The target is a DUF1232 domain-containing protein from Cryobacterium arcticum, possibly a single domain of it. The binding site spans helices and neighboring loops, where many acidic side chains lie among hydrophobic ones and arginines. All structures and binding effects here come from a model, and experiments might show otherwise.

Target sequence: MDVFQKLIPGFWECLRAELVVPDQAEIDRLRASVPTYVESLGSNRESAMRLGEDLGLLHSGWESRAEEAQRIVRAVTVYFLDTEDNVPDYYLSGLKDDDHVIAAAFTALGLARAESA

Starting nanobody: QVQLQESGGGLVQAGGSLTLSCAVSGLVYRIRILGWFRQAPGKEREFVAAIKRVKGYTYYTDSVKGRFTISRDNAKNTVFLQMNSLKPEDTAVYYCAAQELTPNNKYDLPSDYDYWGQGTQVTVSS

Residues are numbered sequentially along each chain, without an antibody numbering scheme. Every mutation is in the nanobody, and each variant is made from, and compared with, the best design so far.

What happens with Lys55→Glu and Leu101→Tyr together? In CDR2, Lys55 forms a salt bridge with target Asp98 and hydrogen-bonds to the backbone of target Tyr79 and Asp82. In CDR3, Leu101 rests against target Leu81 and makes a backbone hydrogen bond to target Arg29.

The variant is predicted to bind much more weakly, and the model cannot place it reliably. Glutamate would plausibly be repelled by Asp98, though either mutation could contribute.

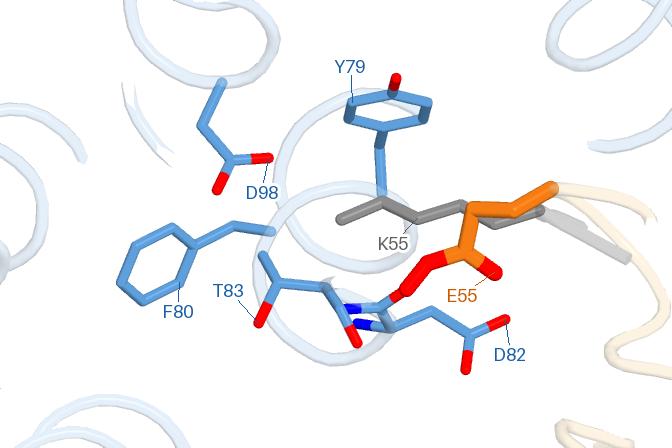
Lys55→Glu near target Tyr79, Asp82 and Asp98, with the old side chain gray, the new one orange and target residues blue. Each close-up shows one of several predicted models, with close polar atoms joined by dashes; the text goes by what most predictions agree on, which may be fewer bonds.

How does Asn105→Gly fare, at a CDR3 position that only grazes target Thr83 and Asp85?

It is predicted to be neutral and is not kept. Glycine still brushes Asp85, while binder Pro103 gains contact with target Thr36 and binder Leu101 loses its hydrogen bond to target Arg29. The asparagine apparently contributes little in this design.

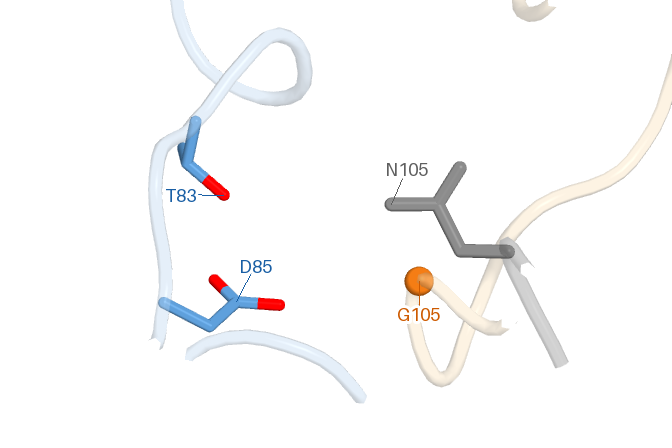
Asn105→Gly beside target Thr83 and Asp85.

What does Lys55→Tyr do, putting an aromatic ring where lysine reaches target Asp98 and the backbone of Tyr79 and Asp82?

It is predicted to weaken binding, and no dependable pose emerges. Tyrosine can donate a hydrogen bond, but probably cannot replace a flexible, positively charged group among these oxygens.

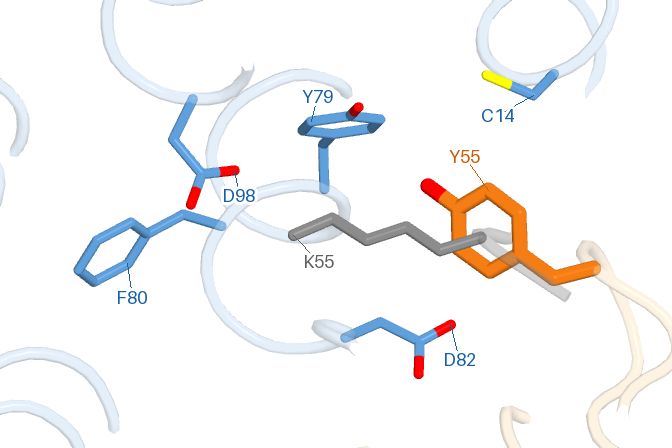
Lys55→Tyr near target Tyr79, Asp82 and Asp98.

What follows from Arg32→Met with Tyr107→Phe? In CDR1, Arg32 pairs with target Glu26 and touches target Val78, but lies near the like charge of target Arg74. In CDR3, Tyr107 skims target Asp85.

This variant is predicted to bind more tightly and becomes the best design so far. Met32 lies against target Asp82, and Phe107 skims Asp85 as before. Relieving repulsion from Arg74 might offset the lost salt bridge, but the pair does not show which mutation helps.

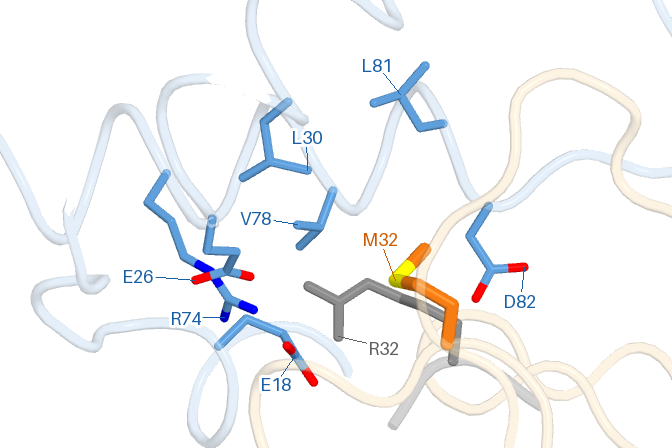
Arg32→Met among target Glu26, Arg74, Val78 and Asp82.

How does Lys55→Ile compare, with a branched hydrocarbon replacing the lysine that engages target Tyr79, Asp82 and Asp98?

Binding is predicted to be far weaker, with the pose again uncertain. Isoleucine offers neither charge nor side-chain hydrogen bonds. Acidic, aromatic and aliphatic replacements all point to the importance of lysine's charged tip.

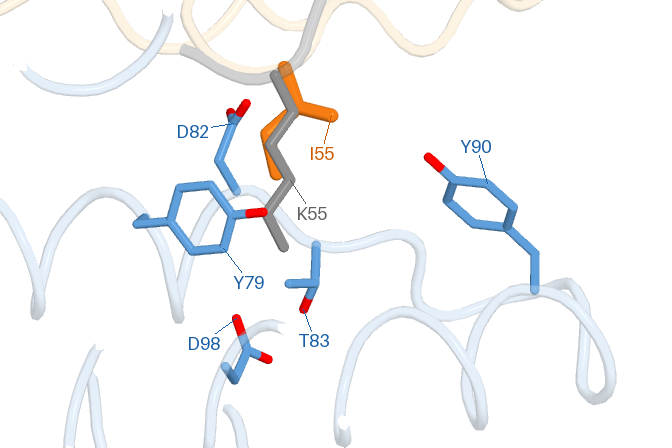
Lys55→Ile near target Tyr79, Asp82 and Asp98.

What is the effect of Arg30→Tyr in CDR1, where arginine forms a salt bridge with target Asp23 and leans on target Glu26?

The mutation is predicted to be deleterious. Tyrosine lies against target Glu26 and Arg29 and hydrogen-bonds to the Glu26 backbone, but these contacts seemingly do not repay the lost charge pair.

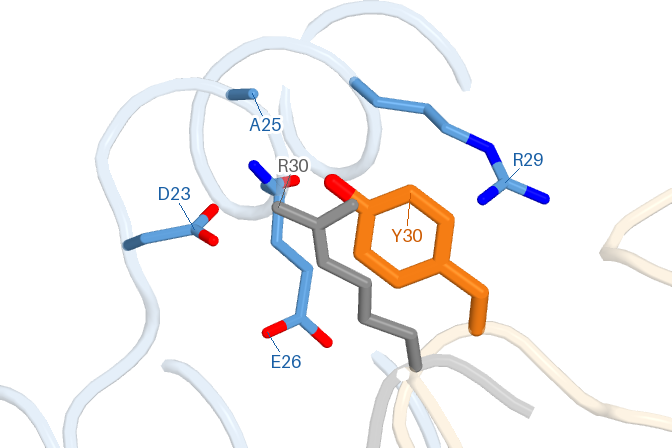
Arg30→Tyr beside target Asp23, Glu26 and Arg29.

What about Arg30→Ser with Lys52→Arg? Arg30 meets target Asp23 and Glu26, while Lys52 in CDR2 pairs with target Asp85 and hydrogen-bonds to the target Thr83 backbone.

Together they are predicted to weaken binding greatly. Ser30 hardly reaches target Arg29. Arg52 keeps the Thr83 bond and touches target Asp82, but lacks the Asp85 salt bridge. Binder Tyr29 also loses its hold on target Pro22 and Asp23, so the cost may be spread over both loops.

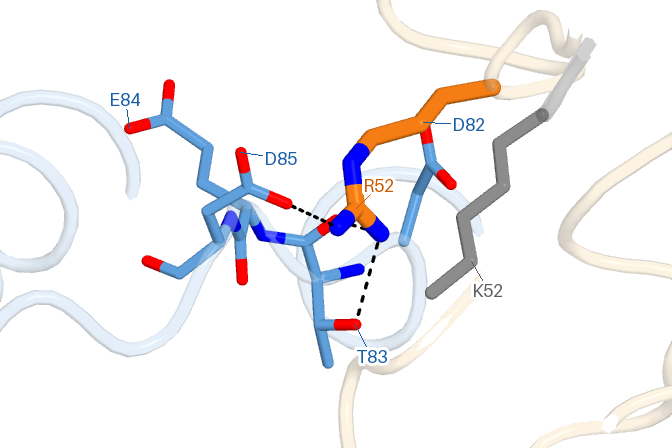
Lys52→Arg beside target Asp82, Thr83 and Asp85.

And if Lys52→Arg accompanies Tyr29→Arg? Lys52 engages target Thr83 and Asp85. In CDR1, Tyr29 nestles against target Val20, Pro22, Glu26 and Arg74, hydrogen-bonding to Asp23 and, through its own backbone, to Arg74.

The prediction is much weaker binding. The new arginine at 29 pairs with target Glu26 but sits near target Arg74, and Arg52 pairs with target Asp82 and Asp85. Meanwhile, salt bridges vanish between binder Arg30 and target Asp23, and between binder Glu100 and target Arg29. New charge pairs apparently cannot make up for the disrupted network.

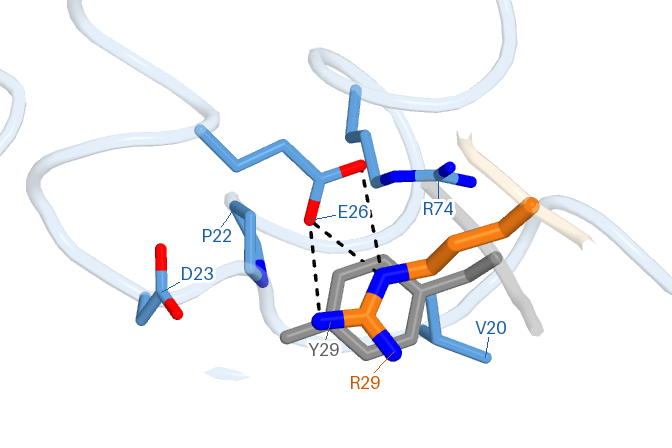
Tyr29→Arg among target Val20, Pro22, Asp23, Glu26 and Arg74.

What comes of Val54→Asp in CDR2, where valine fits against target Glu18, Tyr79 and Asp82 and makes a backbone hydrogen bond to Asp82?

It is predicted to be strongly deleterious, and the model settles on no reliable pose. Aspartate likely sacrifices hydrophobic packing while bringing negative charge between acidic neighbors.

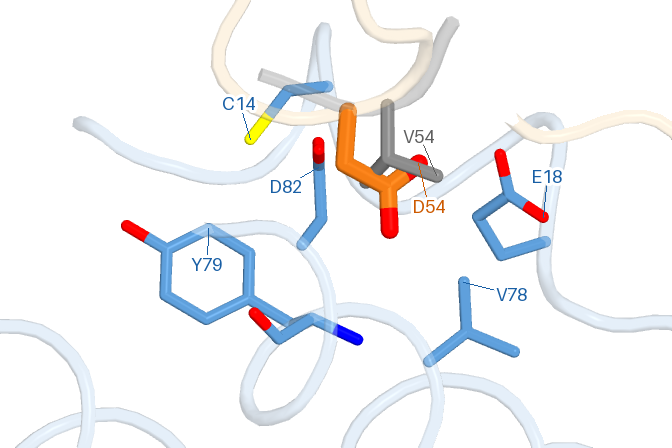
Val54→Asp near target Glu18, Tyr79 and Asp82.

How do Tyr57→Phe and Asp112→Gly fare? In CDR2, Tyr57 lies on target Thr83 and Glu84, while Asp112 in CDR3 has no lasting target contact.

They are predicted to strengthen binding, and both are carried forward. Phe57 keeps the same packing, and Gly112 stays clear of the target. Binder Tyr29, Val54 and Asn105 gain packing with target Asp23, Val78 and Tyr37, respectively. The hydroxyl seems dispensable, and removing an acid may suit this acidic target or reshape CDR3, but neither mutation is isolated.

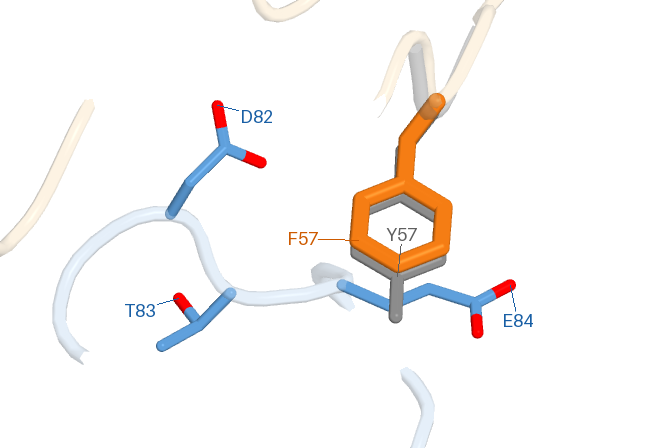
Tyr57→Phe beside target Thr83 and Glu84.

What results from Phe57→Gln with Asn105→Asp? Phe57 covers target Thr83 and Glu84, and Asn105 now touches target Tyr37 and Leu81, hydrogen-bonding to the Leu81 backbone.

This variant is predicted to bind more weakly. Gln57 only brushes target Glu84 and Asp85, Asp105 scarcely meets Thr83, and binder Lys52 loses its salt bridge to Asp85. Losing the flat ring or the amide's hydrogen-bond donor could be responsible.

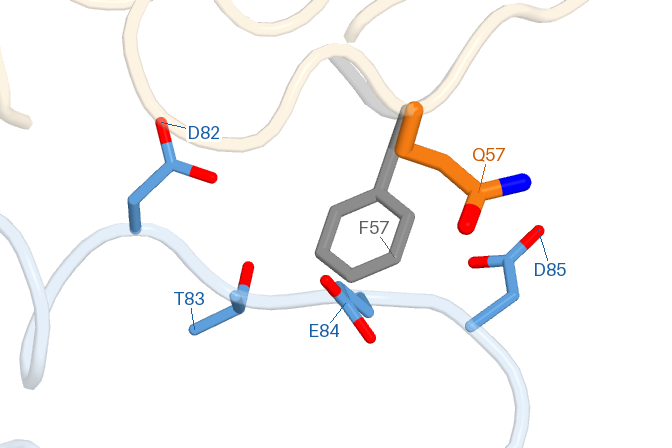
Phe57→Gln near target Thr83, Glu84 and Asp85.

What does Tyr29→Phe change, removing the hydroxyl from a residue that touches target Val20, Pro22 and Glu26 and hydrogen-bonds to Asp23 and Arg74?

Weaker binding is predicted. The ring still meets Val20 and Glu26, and the backbone bond to Arg74 survives, but the Pro22 contact and the Asp23 hydrogen bonds disappear. The hydroxyl probably fastens the ring to this target loop.

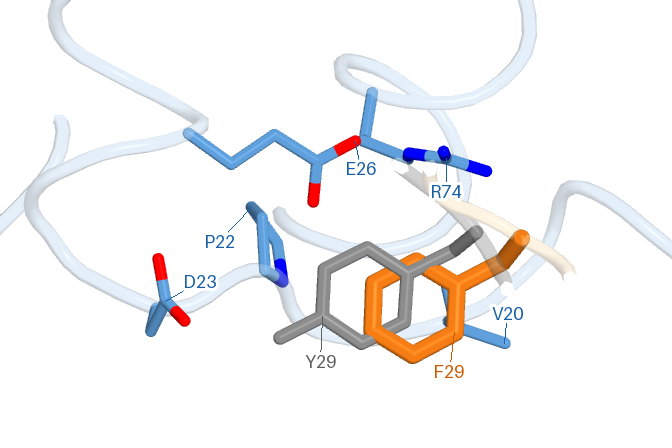
Tyr29→Phe among target Val20, Pro22, Asp23 and Glu26.

What of Phe107→Tyr, which restores the starting residue where phenylalanine just grazes target Asp85?

The reversal is predicted to be beneficial and joins the best design so far. Tyrosine makes the same glancing contact, so the interface does not explain the gain.

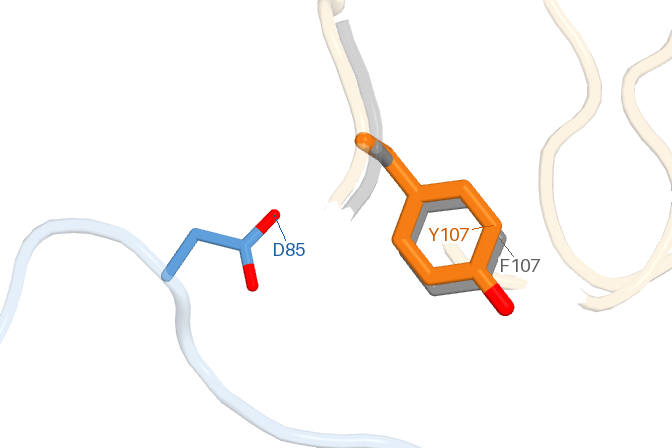
Phe107→Tyr beside target Asp85.

How do Tyr29→Asn and Met32→Ala perform? Tyr29 spans target Val20, Pro22, Asp23 and Glu26 and bonds to Arg74, while Met32 rests on target Leu81 and Asp82.

The pair is predicted to bind far more weakly. Asn29 contacts only Arg74, and Ala32 hardly reaches Asp82. Binder Lys52 and Val54 also lose hydrogen bonds to target Thr83 and Asp82, respectively. The smaller side chains probably leave gaps, though their separate costs are unknown.

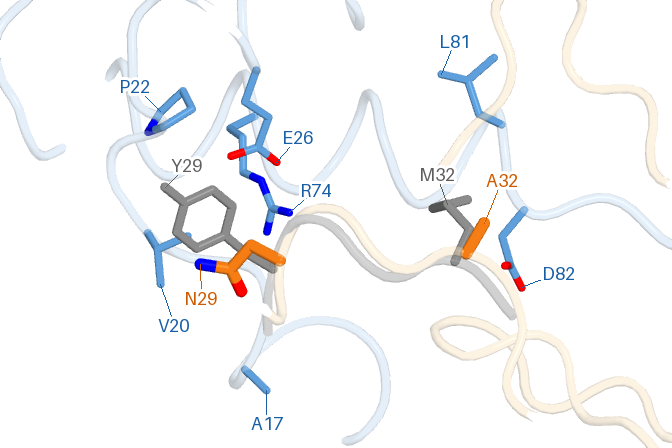
Tyr29→Asn and Met32→Ala near target Val20, Pro22, Arg74, Leu81 and Asp82.

What does Met32→Arg do alone, returning arginine in place of the methionine against target Leu81 and Asp82?

It is predicted to leave binding about the same, so methionine stays. Arginine pairs with target Glu18 and touches Val78, but again approaches target Arg74. Attraction and repulsion may roughly cancel, which cautions against crediting methionine alone for the earlier gain.

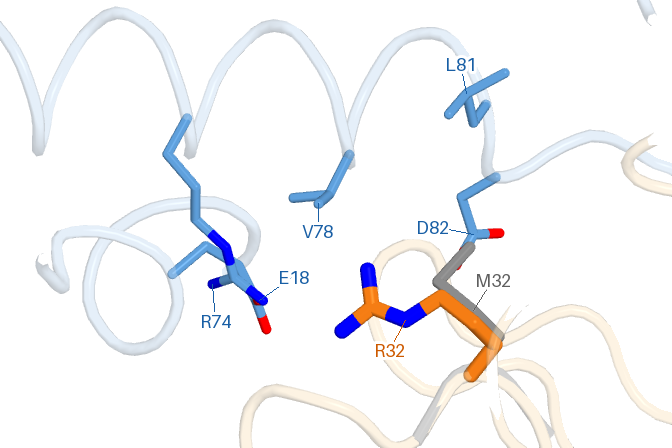
Met32→Arg among target Glu18, Arg74, Val78 and Leu81.

What happens with Arg30→Asn and Tyr59→Asp? Arg30 pairs with target Asp23, close to the like-charged target Arg29, and Tyr59 in CDR2 hydrogen-bonds to the target Asp85 backbone.

A large weakening of binding is predicted. Asn30 hydrogen-bonds to target Arg29, Asp59 makes no steady contact, and binder Tyr29 loses its bonds to Asp23. Every replacement of Arg30 gives up the Asp23 salt bridge, a likely shared cost, although Asp59 may add to it here.

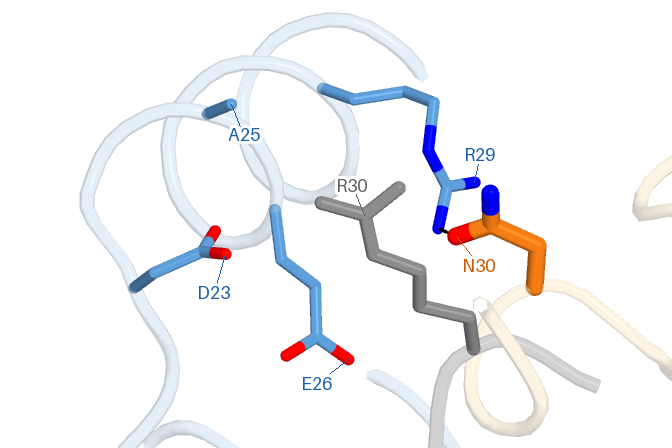
Arg30→Asn beside target Asp23 and Arg29.

How about Tyr59→Lys with Asn104→Tyr? Tyr59 bonds to the target Asp85 backbone, and Asn104 in CDR3 lightly touches target Thr36 and Tyr37.

The combination is predicted to be highly deleterious. Lys59 finds no lasting partner despite the nearby acids, and Tyr104 merely skims Thr36. Neither charge at 59 reproduces tyrosine's hydrogen bond, suggesting that shape and reach matter, though both were tried alongside another mutation.

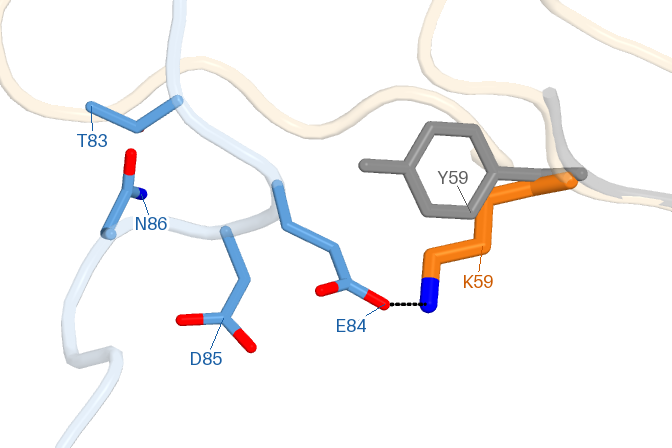
Tyr59→Lys near target Glu84, Asp85 and Asn86.

What is the effect of Tyr29→Leu with Val54→Lys? Tyr29 engages target Val20, Pro22, Asp23, Glu26 and Arg74, and Val54 sits against target Glu18, Val78, Tyr79 and Asp82.

The variant is predicted to bind much more weakly and cannot be positioned with confidence. Leucine lacks the hydroxyl that reaches Asp23, and lysine may be too long and polar for valine's niche. Either could be responsible.

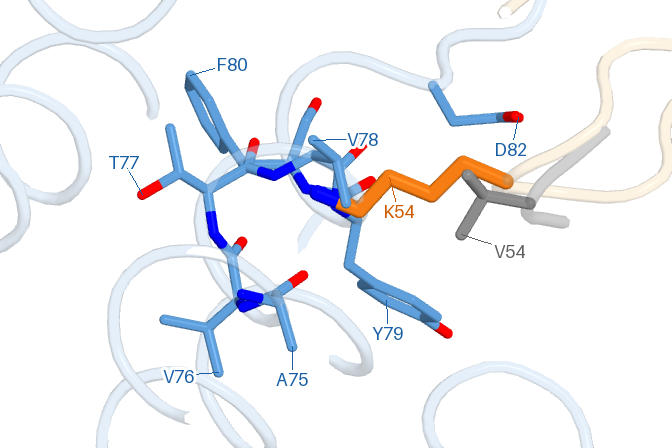
Val54→Lys laid onto the earlier design's pose, near target Val78, Tyr79 and Asp82.

The best design overall carries Arg32→Met, Tyr57→Phe and Asp112→Gly, with Tyr107 restored. It is predicted to bind much more tightly than the starting nanobody, and its interface is modelled with confidence.

Final sequence: QVQLQESGGGLVQAGGSLTLSCAVSGLVYRIMILGWFRQAPGKEREFVAAIKRVKGFTYYTDSVKGRFTISRDNAKNTVFLQMNSLKPEDTAVYYCAAQELTPNNKYDLPSGYDYWGQGTQVTVSS

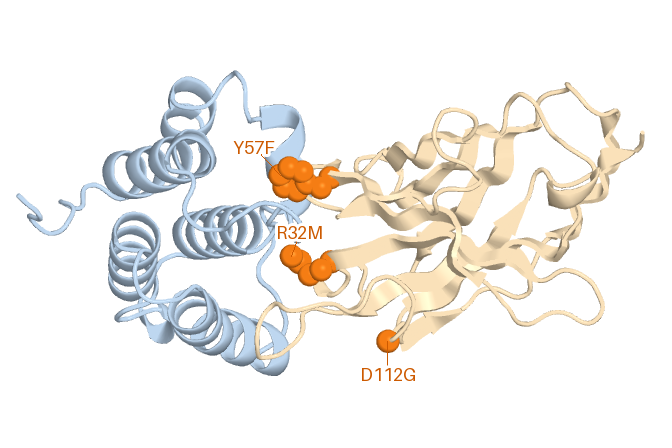
The final complex, with the target pale blue, the nanobody pale orange and side chains that differ from the start as orange spheres.

Against this target, the predictions favor precisely placed positive charges: binder Lys55 at target Asp98 and the nearby backbone, and binder Arg30 at target Asp23. They also favor binder Tyr29, with both ring and hydroxyl, and a compact hydrophobic valine at 54. With less direct evidence, they support keeping Lys52, Tyr59 and an aromatic ring at 57. Position 32 accepts methionine or arginine, and tyrosine is preferred at 107. Binder residues 100 to 105 add contacts around target Arg29, Ser33, Tyr37 and Leu81, though few are tested alone.

The predictions argue against adding acids to CDR2, shrinking the CDR1 side chains, or trading established packing and hydrogen bonds for extra positive charge simply because the target is acidic.